# Refining a minibinder against Syntrophorhabdus ACR

The target was ACR from *Syntrophorhabdus*, and the sequence used may represent one domain of it.

Target sequence: MVGKGTAQKRLAVMLLWMLALSTFLHLPDCHAGTIVFYDTKGLERCKFVTELAVTESQHARGLMHRVSLRDDTGMLFIFNNEELRHFWMRNTLIPLDLVFIDSQRIVVSVHCDARPLDESAITSRFPARYVLEINAGLVSKCGIGSGMRVRFDNLPQ

Starting minibinder, 63 residues: DEEARLRDRAANIRQIIADLEAQLRQADPGDREMRRRIRKLIRALKRILDETEAKLRRVQAQQ

The site consisted of target loops around Val67, Leu93 and Leu117. From binder helix 1, Arg9 hydrogen-bonded to the target's Leu117 backbone and Asn12 to its Asn91, while Ile13 and Ile16 rested against its Leu117 and Leu93, respectively. Helix 2 reached the site through Arg37, Leu41 and Leu45.

None of these binders was made or assayed; all structures and outcomes were computed. Each trial altered the best design so far, called the parent sequence.

## Trial 1

Taken together, p.Arg37His and p.Leu41Val were predicted to give tighter binding than the parent sequence. His37 stayed against target Ser68 without arginine's hydrogen bond, and the smaller Val41 still touched target Val67 and Leu93. Binder Ile48 newly reached target Pro116, suggesting that helix 2 had settled more closely. Both changes were carried forward.

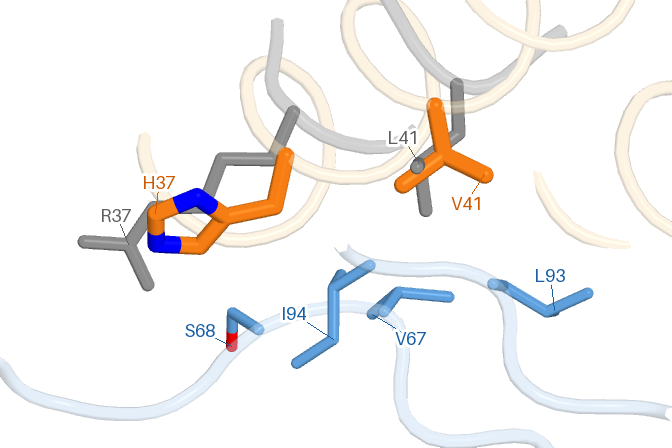
The changes p.Leu41Val and p.Arg37His, with old side chains in gray, new ones in orange, and target Val67, Ser68 and Leu93 in blue. Dashes in these pictures mark polar contacts in a single prediction; the text counts only contacts that most of the models share.

## Trial 2

Under p.Asn12Arg and p.Val41Phe, the predicted interface became far weaker. Asn12 had grazed target Asn91 and Val41 had nestled against target Val67 and Leu93, but the variant could not be placed reliably. Either larger side chain might have crowded the site, and neither was kept.

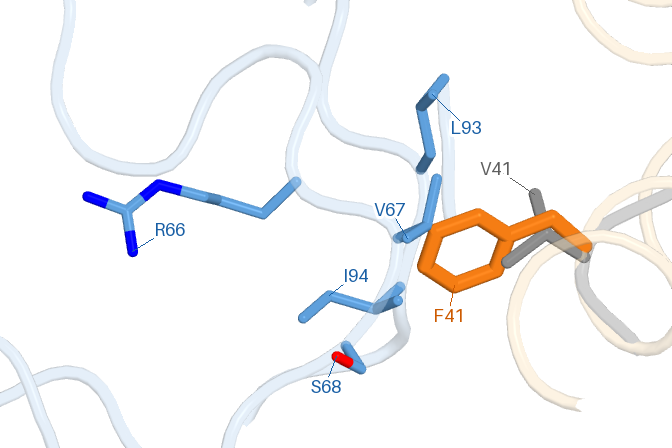
The change p.Val41Phe, overlaid on the parent pose near target Val67 and Leu93.

## Trial 3

The next change was p.Arg9Met, and predicted affinity worsened greatly. Arg9 had donated a hydrogen bond to the backbone of target Leu117; with methionine, no dependable binding mode emerged. Methionine is long but uncharged, so the position probably needed polarity or charge. Arg9 stayed.

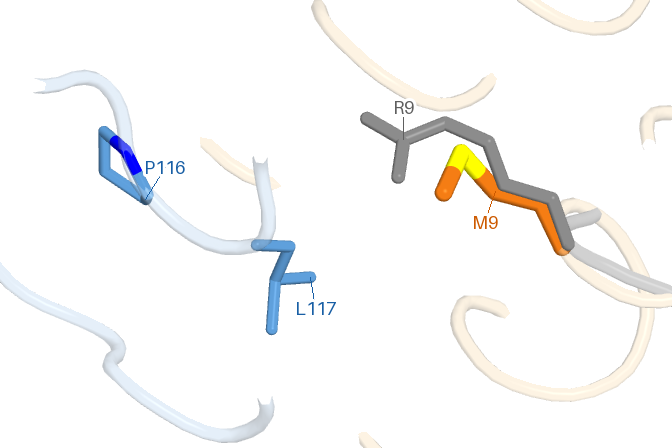
The change p.Arg9Met, overlaid on the parent pose beside target Pro116 and Leu117.

## Trial 4

The complex bearing p.His37Ala and p.Ala44Arg was modelled as tighter than that of the parent sequence. His37 had leaned on target Ser68, whereas Ala37 only brushed it and Val67. Ala44 had lacked a lasting partner, but Arg44 lay against target Pro95 and Pro116. Its long side chain plausibly covered the proline rings, although its effect was not isolated. Both changes were kept.

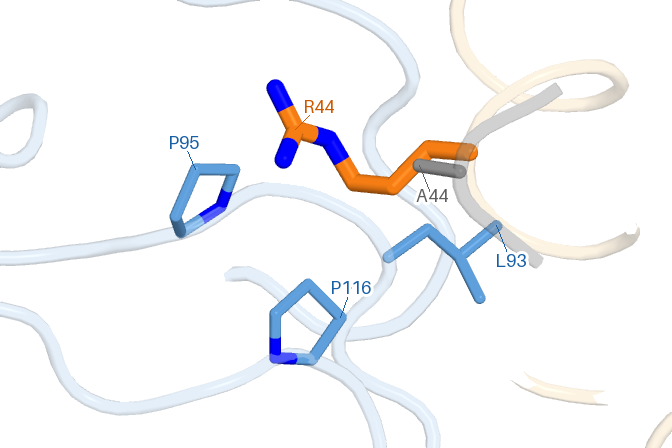
The change p.Ala44Arg beside target Leu93, Pro95 and Pro116.

## Trial 5

For p.Leu45Tyr, the prediction was sharply reduced binding. Leu45 had made a nonpolar contact with target Leu117, and the variant found no convincing position on the target. Tyrosine's rigid, hydroxyl-bearing ring was probably too large for this space, and it was discarded.

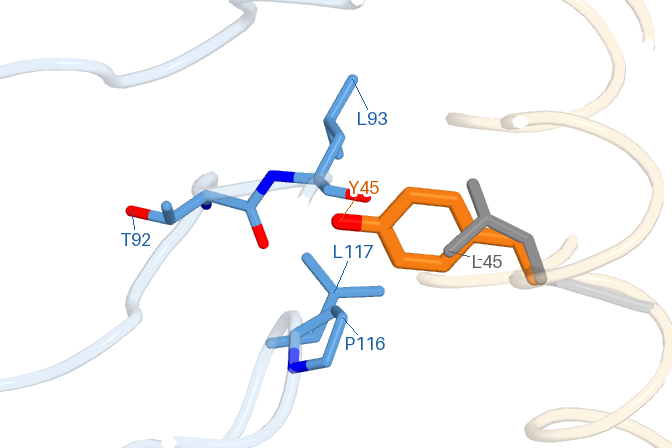
The change p.Leu45Tyr, overlaid on the parent pose near target Leu93 and Leu117.

## Trial 6

As a pair, p.Leu20Phe and p.Glu51Asp were expected to give much looser binding than the parent sequence. Phe20 kept leucine's contact with target Leu93 and added Val67, while Asp51 lost glutamate's glancing contact with target Arg115. Either the ring's bulk or the shorter acid could have been responsible. Both were dropped.

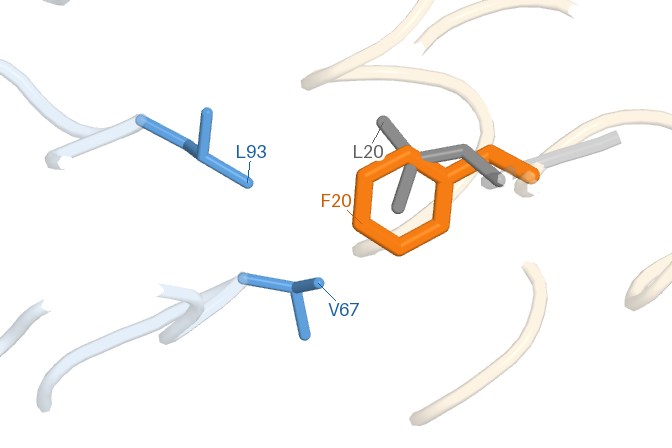
The change p.Leu20Phe beside target Val67 and Leu93.

## Trial 7

Under p.Glu33Asp, the computed interface became neither appreciably stronger nor weaker. Neither acid held a persistent contact with the target, so shortening the side chain while keeping its charge presumably mattered little. The parent sequence stood.

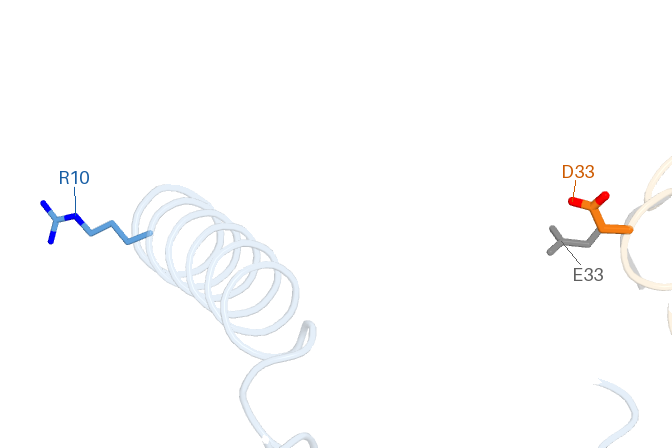
The change p.Glu33Asp, shown with target Arg10.

## Trial 8

This trial combined p.Arg9Val with p.Ile48Trp, and predicted affinity fell steeply. Arg9 had bonded to the target's Leu117 backbone and Ile48 had rested on its Pro116; the variant had no trustworthy placement. Lost charge, tryptophan's bulk or both might explain this. Neither change was retained.

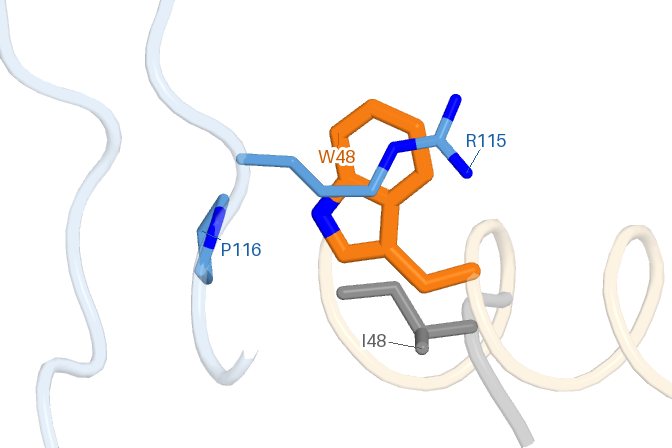
The change p.Ile48Trp beside target Arg115 and Pro116.

## Trial 9

With p.Arg9Lys and p.Met34His, the complex was predicted to be tighter than with the parent sequence. Lys9 only skimmed target Leu117, giving up the backbone hydrogen bond, and binder Ile16 lost contact with that same leucine. His34 lightly touched target Val67, where methionine had made no regular contact.

These contacts did not explain the gain. Still, lysine's acceptance where methionine had failed suggested that positive charge mattered more at position 9 than the hydrogen bond. Both changes went forward.

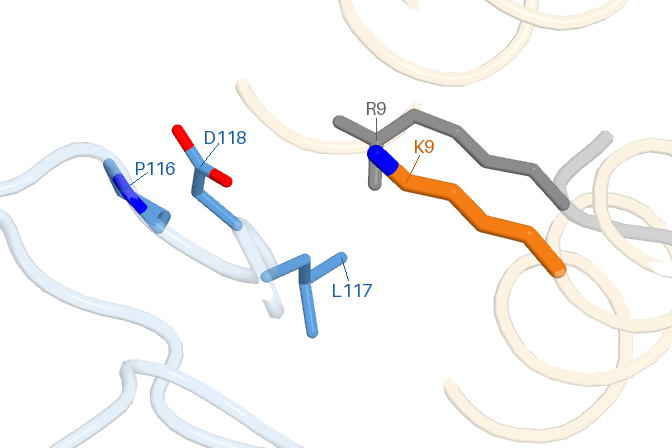
The change p.Arg9Lys near target Pro116, Leu117 and Asp118.

## Trial 10

For p.Val41Leu with p.Arg44Ala, the predicted effect was much weaker binding. Leu41 still met target Val67 and Leu93, but binder Ala37 and Ile38 parted from Val67. Ala44 lost arginine's contacts with target Pro95 and Pro116, along with the hydrogen bond it had by then formed to the Leu93 backbone. Either reversal could have been costly, so the cause remained open. Val41 and Arg44 stayed.

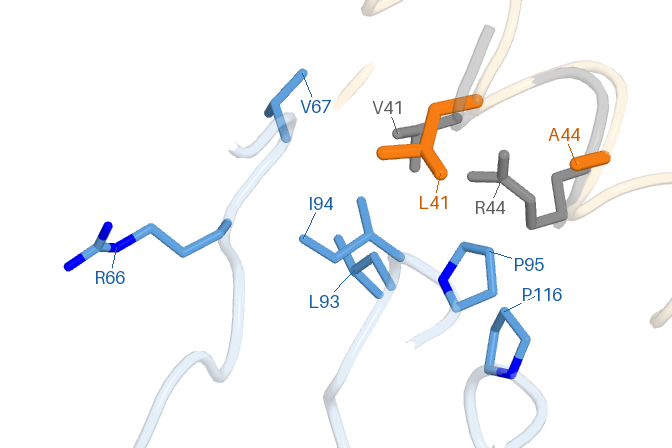
The changes p.Val41Leu and p.Arg44Ala near target Val67, Leu93, Pro95 and Pro116.

## Trial 11

Taken alone, p.Leu45Ile was predicted to tighten binding relative to the parent sequence. Isoleucine touched the same target residues, Leu93 and Leu117. Elsewhere, binder Leu20 gained contact with target Leu93 and binder Ile48 with target Leu117, while binder Ala37 left target Val67. Moving the side chain's branch nearer the backbone apparently improved the surrounding fit without adding volume. Ile45 was adopted.

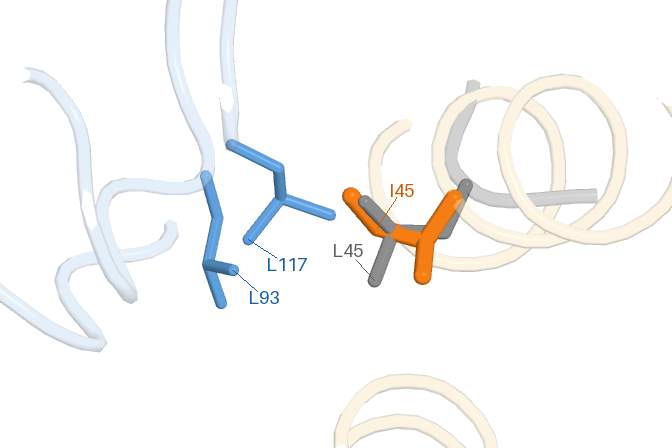
The change p.Leu45Ile beside target Leu93 and Leu117.

## Trial 12

Under p.Ile16Phe and p.Ile38Gln, the modelled interface weakened severely. The isoleucines had covered target Leu93 and Val67, respectively, and without them the binder's position became uncertain. An oversized ring or a polar amide could each have disrupted this nonpolar patch. The parent sequence was retained.

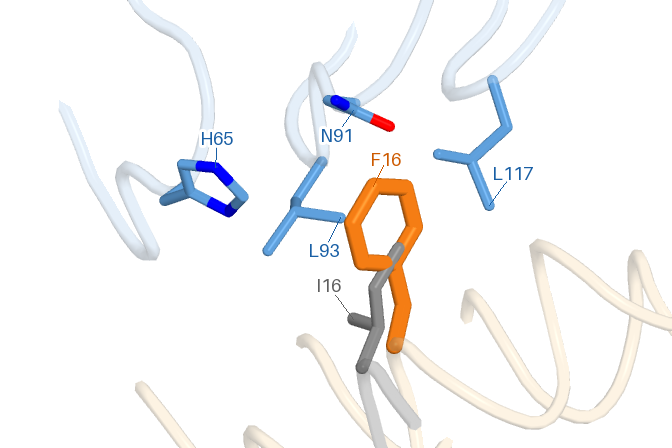
The change p.Ile16Phe near target Asn91, Leu93 and Leu117.

## Trial 13

Next came p.Ile16Thr and p.Glu51Ala, and predicted affinity worsened. Thr16 still reached target Leu93, but binder Ile45 no longer did. Position 51 had no stable contact before or after, making the smaller, more polar threonine the likelier, though unproven, cause. Both changes were set aside.

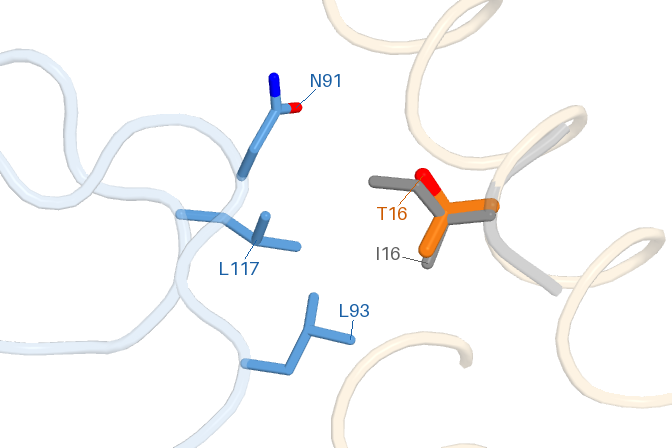
The change p.Ile16Thr near target Asn91, Leu93 and Leu117.

## Trial 14

The complex carrying p.Val41Ala and p.Glu51Gln was computed to be looser than that of the parent sequence. Ala41 kept target Val67 but lost Leu93, and position 51 remained unengaged. Binder Asn12 lost its hydrogen bond to target Asn91, although binder Ile16 gained target Leu117. Alanine was probably too short to bridge the two loops. Neither change was kept.

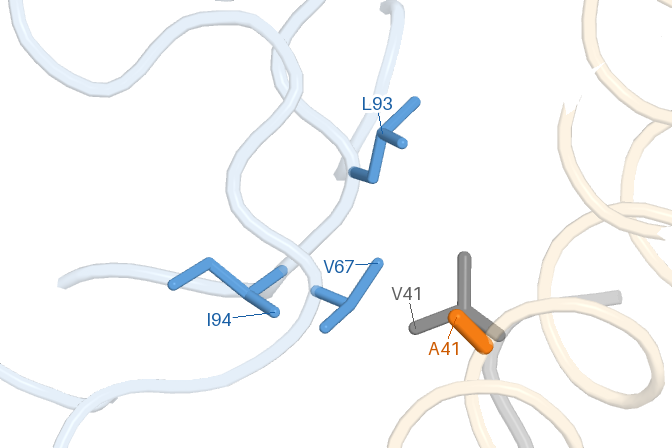
The change p.Val41Ala beside target Val67, Leu93 and Ile94.

## Trial 15

For p.Val41Leu by itself, the prediction was greatly reduced binding. Leucine preserved valine's contacts with target Val67 and Leu93, but its binder neighbours suffered: Ile38 lost Val67, Ile45 lost Leu93, and Arg44 lost its bond to the Leu93 backbone. One extra carbon seemed enough to prop helix 2 away from the site. Val41 remained.

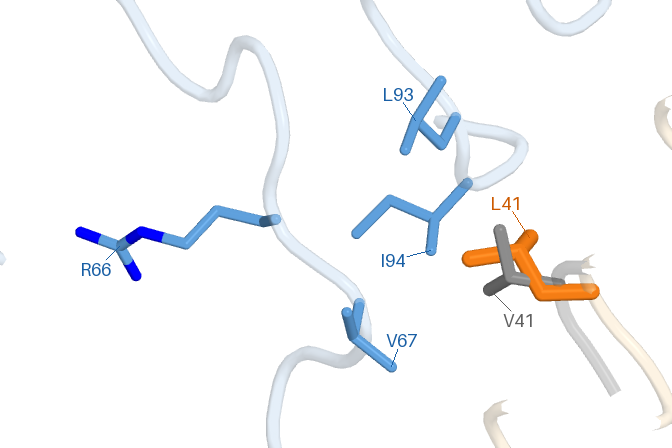
The change p.Val41Leu beside target Val67, Leu93 and Ile94.

## Trial 16

On its own, p.Leu20Trp was expected to give far weaker binding than the parent sequence. Trp20 touched target Val67 as well as leucine's partner Leu93, while binder Ile45 lost Leu93. As with phenylalanine here, an added contact accompanied a poorer prediction, suggesting that aromatic bulk disturbed the fit. Leu20 stayed.

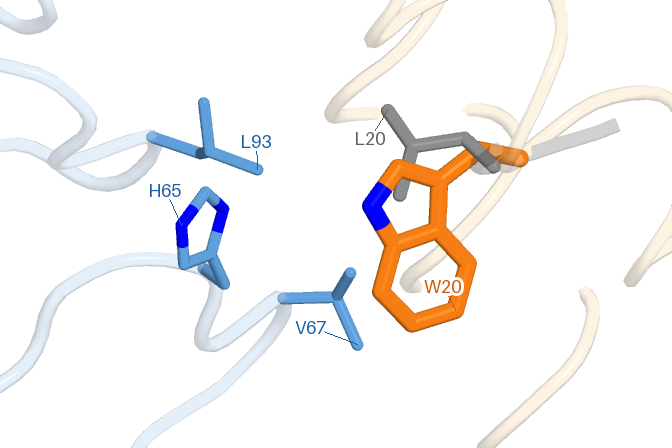
The change p.Leu20Trp near target His65, Val67 and Leu93.

## Trial 17

Under p.Glu33Arg and p.Ile45Leu, the predicted interface became weaker. Position 33 still had no consistent partner. Leu45 retained target Leu93 and Leu117, but binder Leu20 slipped off Leu93. This mirrored trial 11 and pointed to branching at position 45, though the charge reversal might also have contributed. Both were rejected.

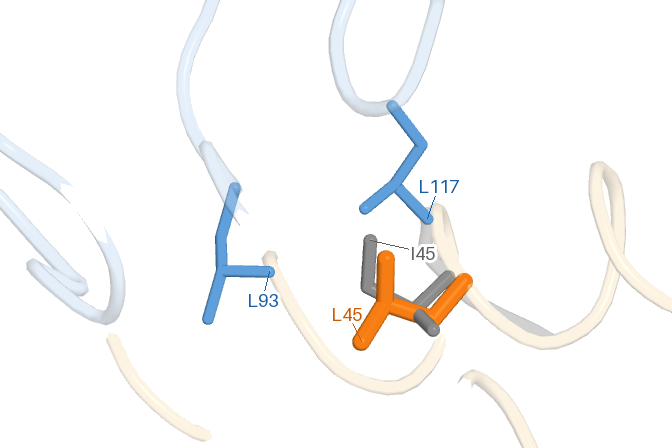
The change p.Ile45Leu beside target Leu93 and Leu117.

## Trial 18

This trial paired p.Val41Met with p.Glu51Val, and predicted affinity dropped markedly. Met41 still touched target Val67 and Leu93, yet binder Ile38 lost Val67 and binder Arg44 lost target Pro116. Position 51 again made no lasting contact. Methionine, like leucine, was probably too long, and the parent sequence stood.

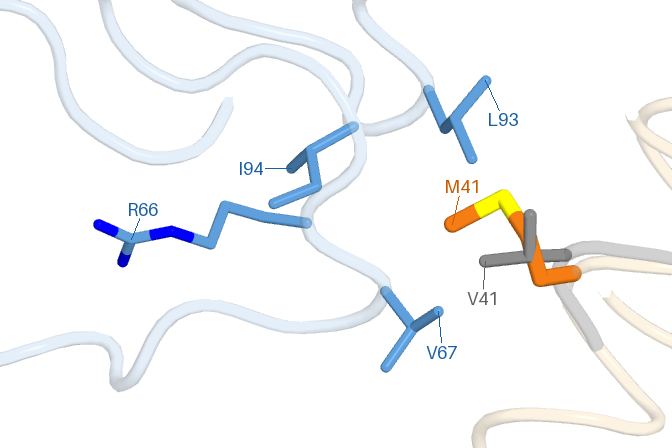
The change p.Val41Met beside target Val67, Leu93 and Ile94.

## The resulting design and what the target favored

Best design overall: DEEARLRDKAANIRQIIADLEAQLRQADPGDREHRRAIRKVIRRIKRILDETEAKLRRVQAQQ

It carried p.Arg9Lys, p.Met34His, p.Arg37Ala, p.Leu41Val, p.Ala44Arg and p.Leu45Ile. Its interface was modelled with confidence, and its predicted binding was far better than at the start.

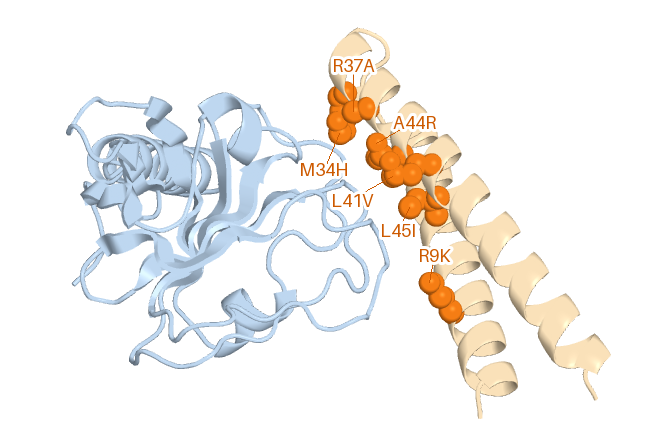
The final complex, with the target pale blue, the binder pale orange and side chains that differ from the start as orange spheres.

The predictions favored closely fitted aliphatic side chains over the target's Val67, Leu93, Pro116 and Leu117. The binder supplied these through Ile13, Ile16 and Leu20 on helix 1 and Ile38, Val41, Ile45 and Ile48 on helix 2. Small differences in shape counted: valine fared best of the residues tried at position 41, and isoleucine at position 45.

Around this core, the favored design had Asn12 bonding to target Asn91, and Arg44 bonding to the target's Leu93 backbone while covering its Pro116, although neither was tested alone. Position 9 appeared to need a positive charge, whereas position 33 tolerated either acid.

The predictions argued against aromatic rings at binder positions 20 and 45, a longer side chain at 41, and a nonpolar one at 9. Less certainly, because the changes came in pairs, they also disfavored rings at 16 and 48, polar residues at 16 and 38, and alanine at 41. Overall, they favored side chains just large enough to reach the target while leaving their neighbours in contact with it.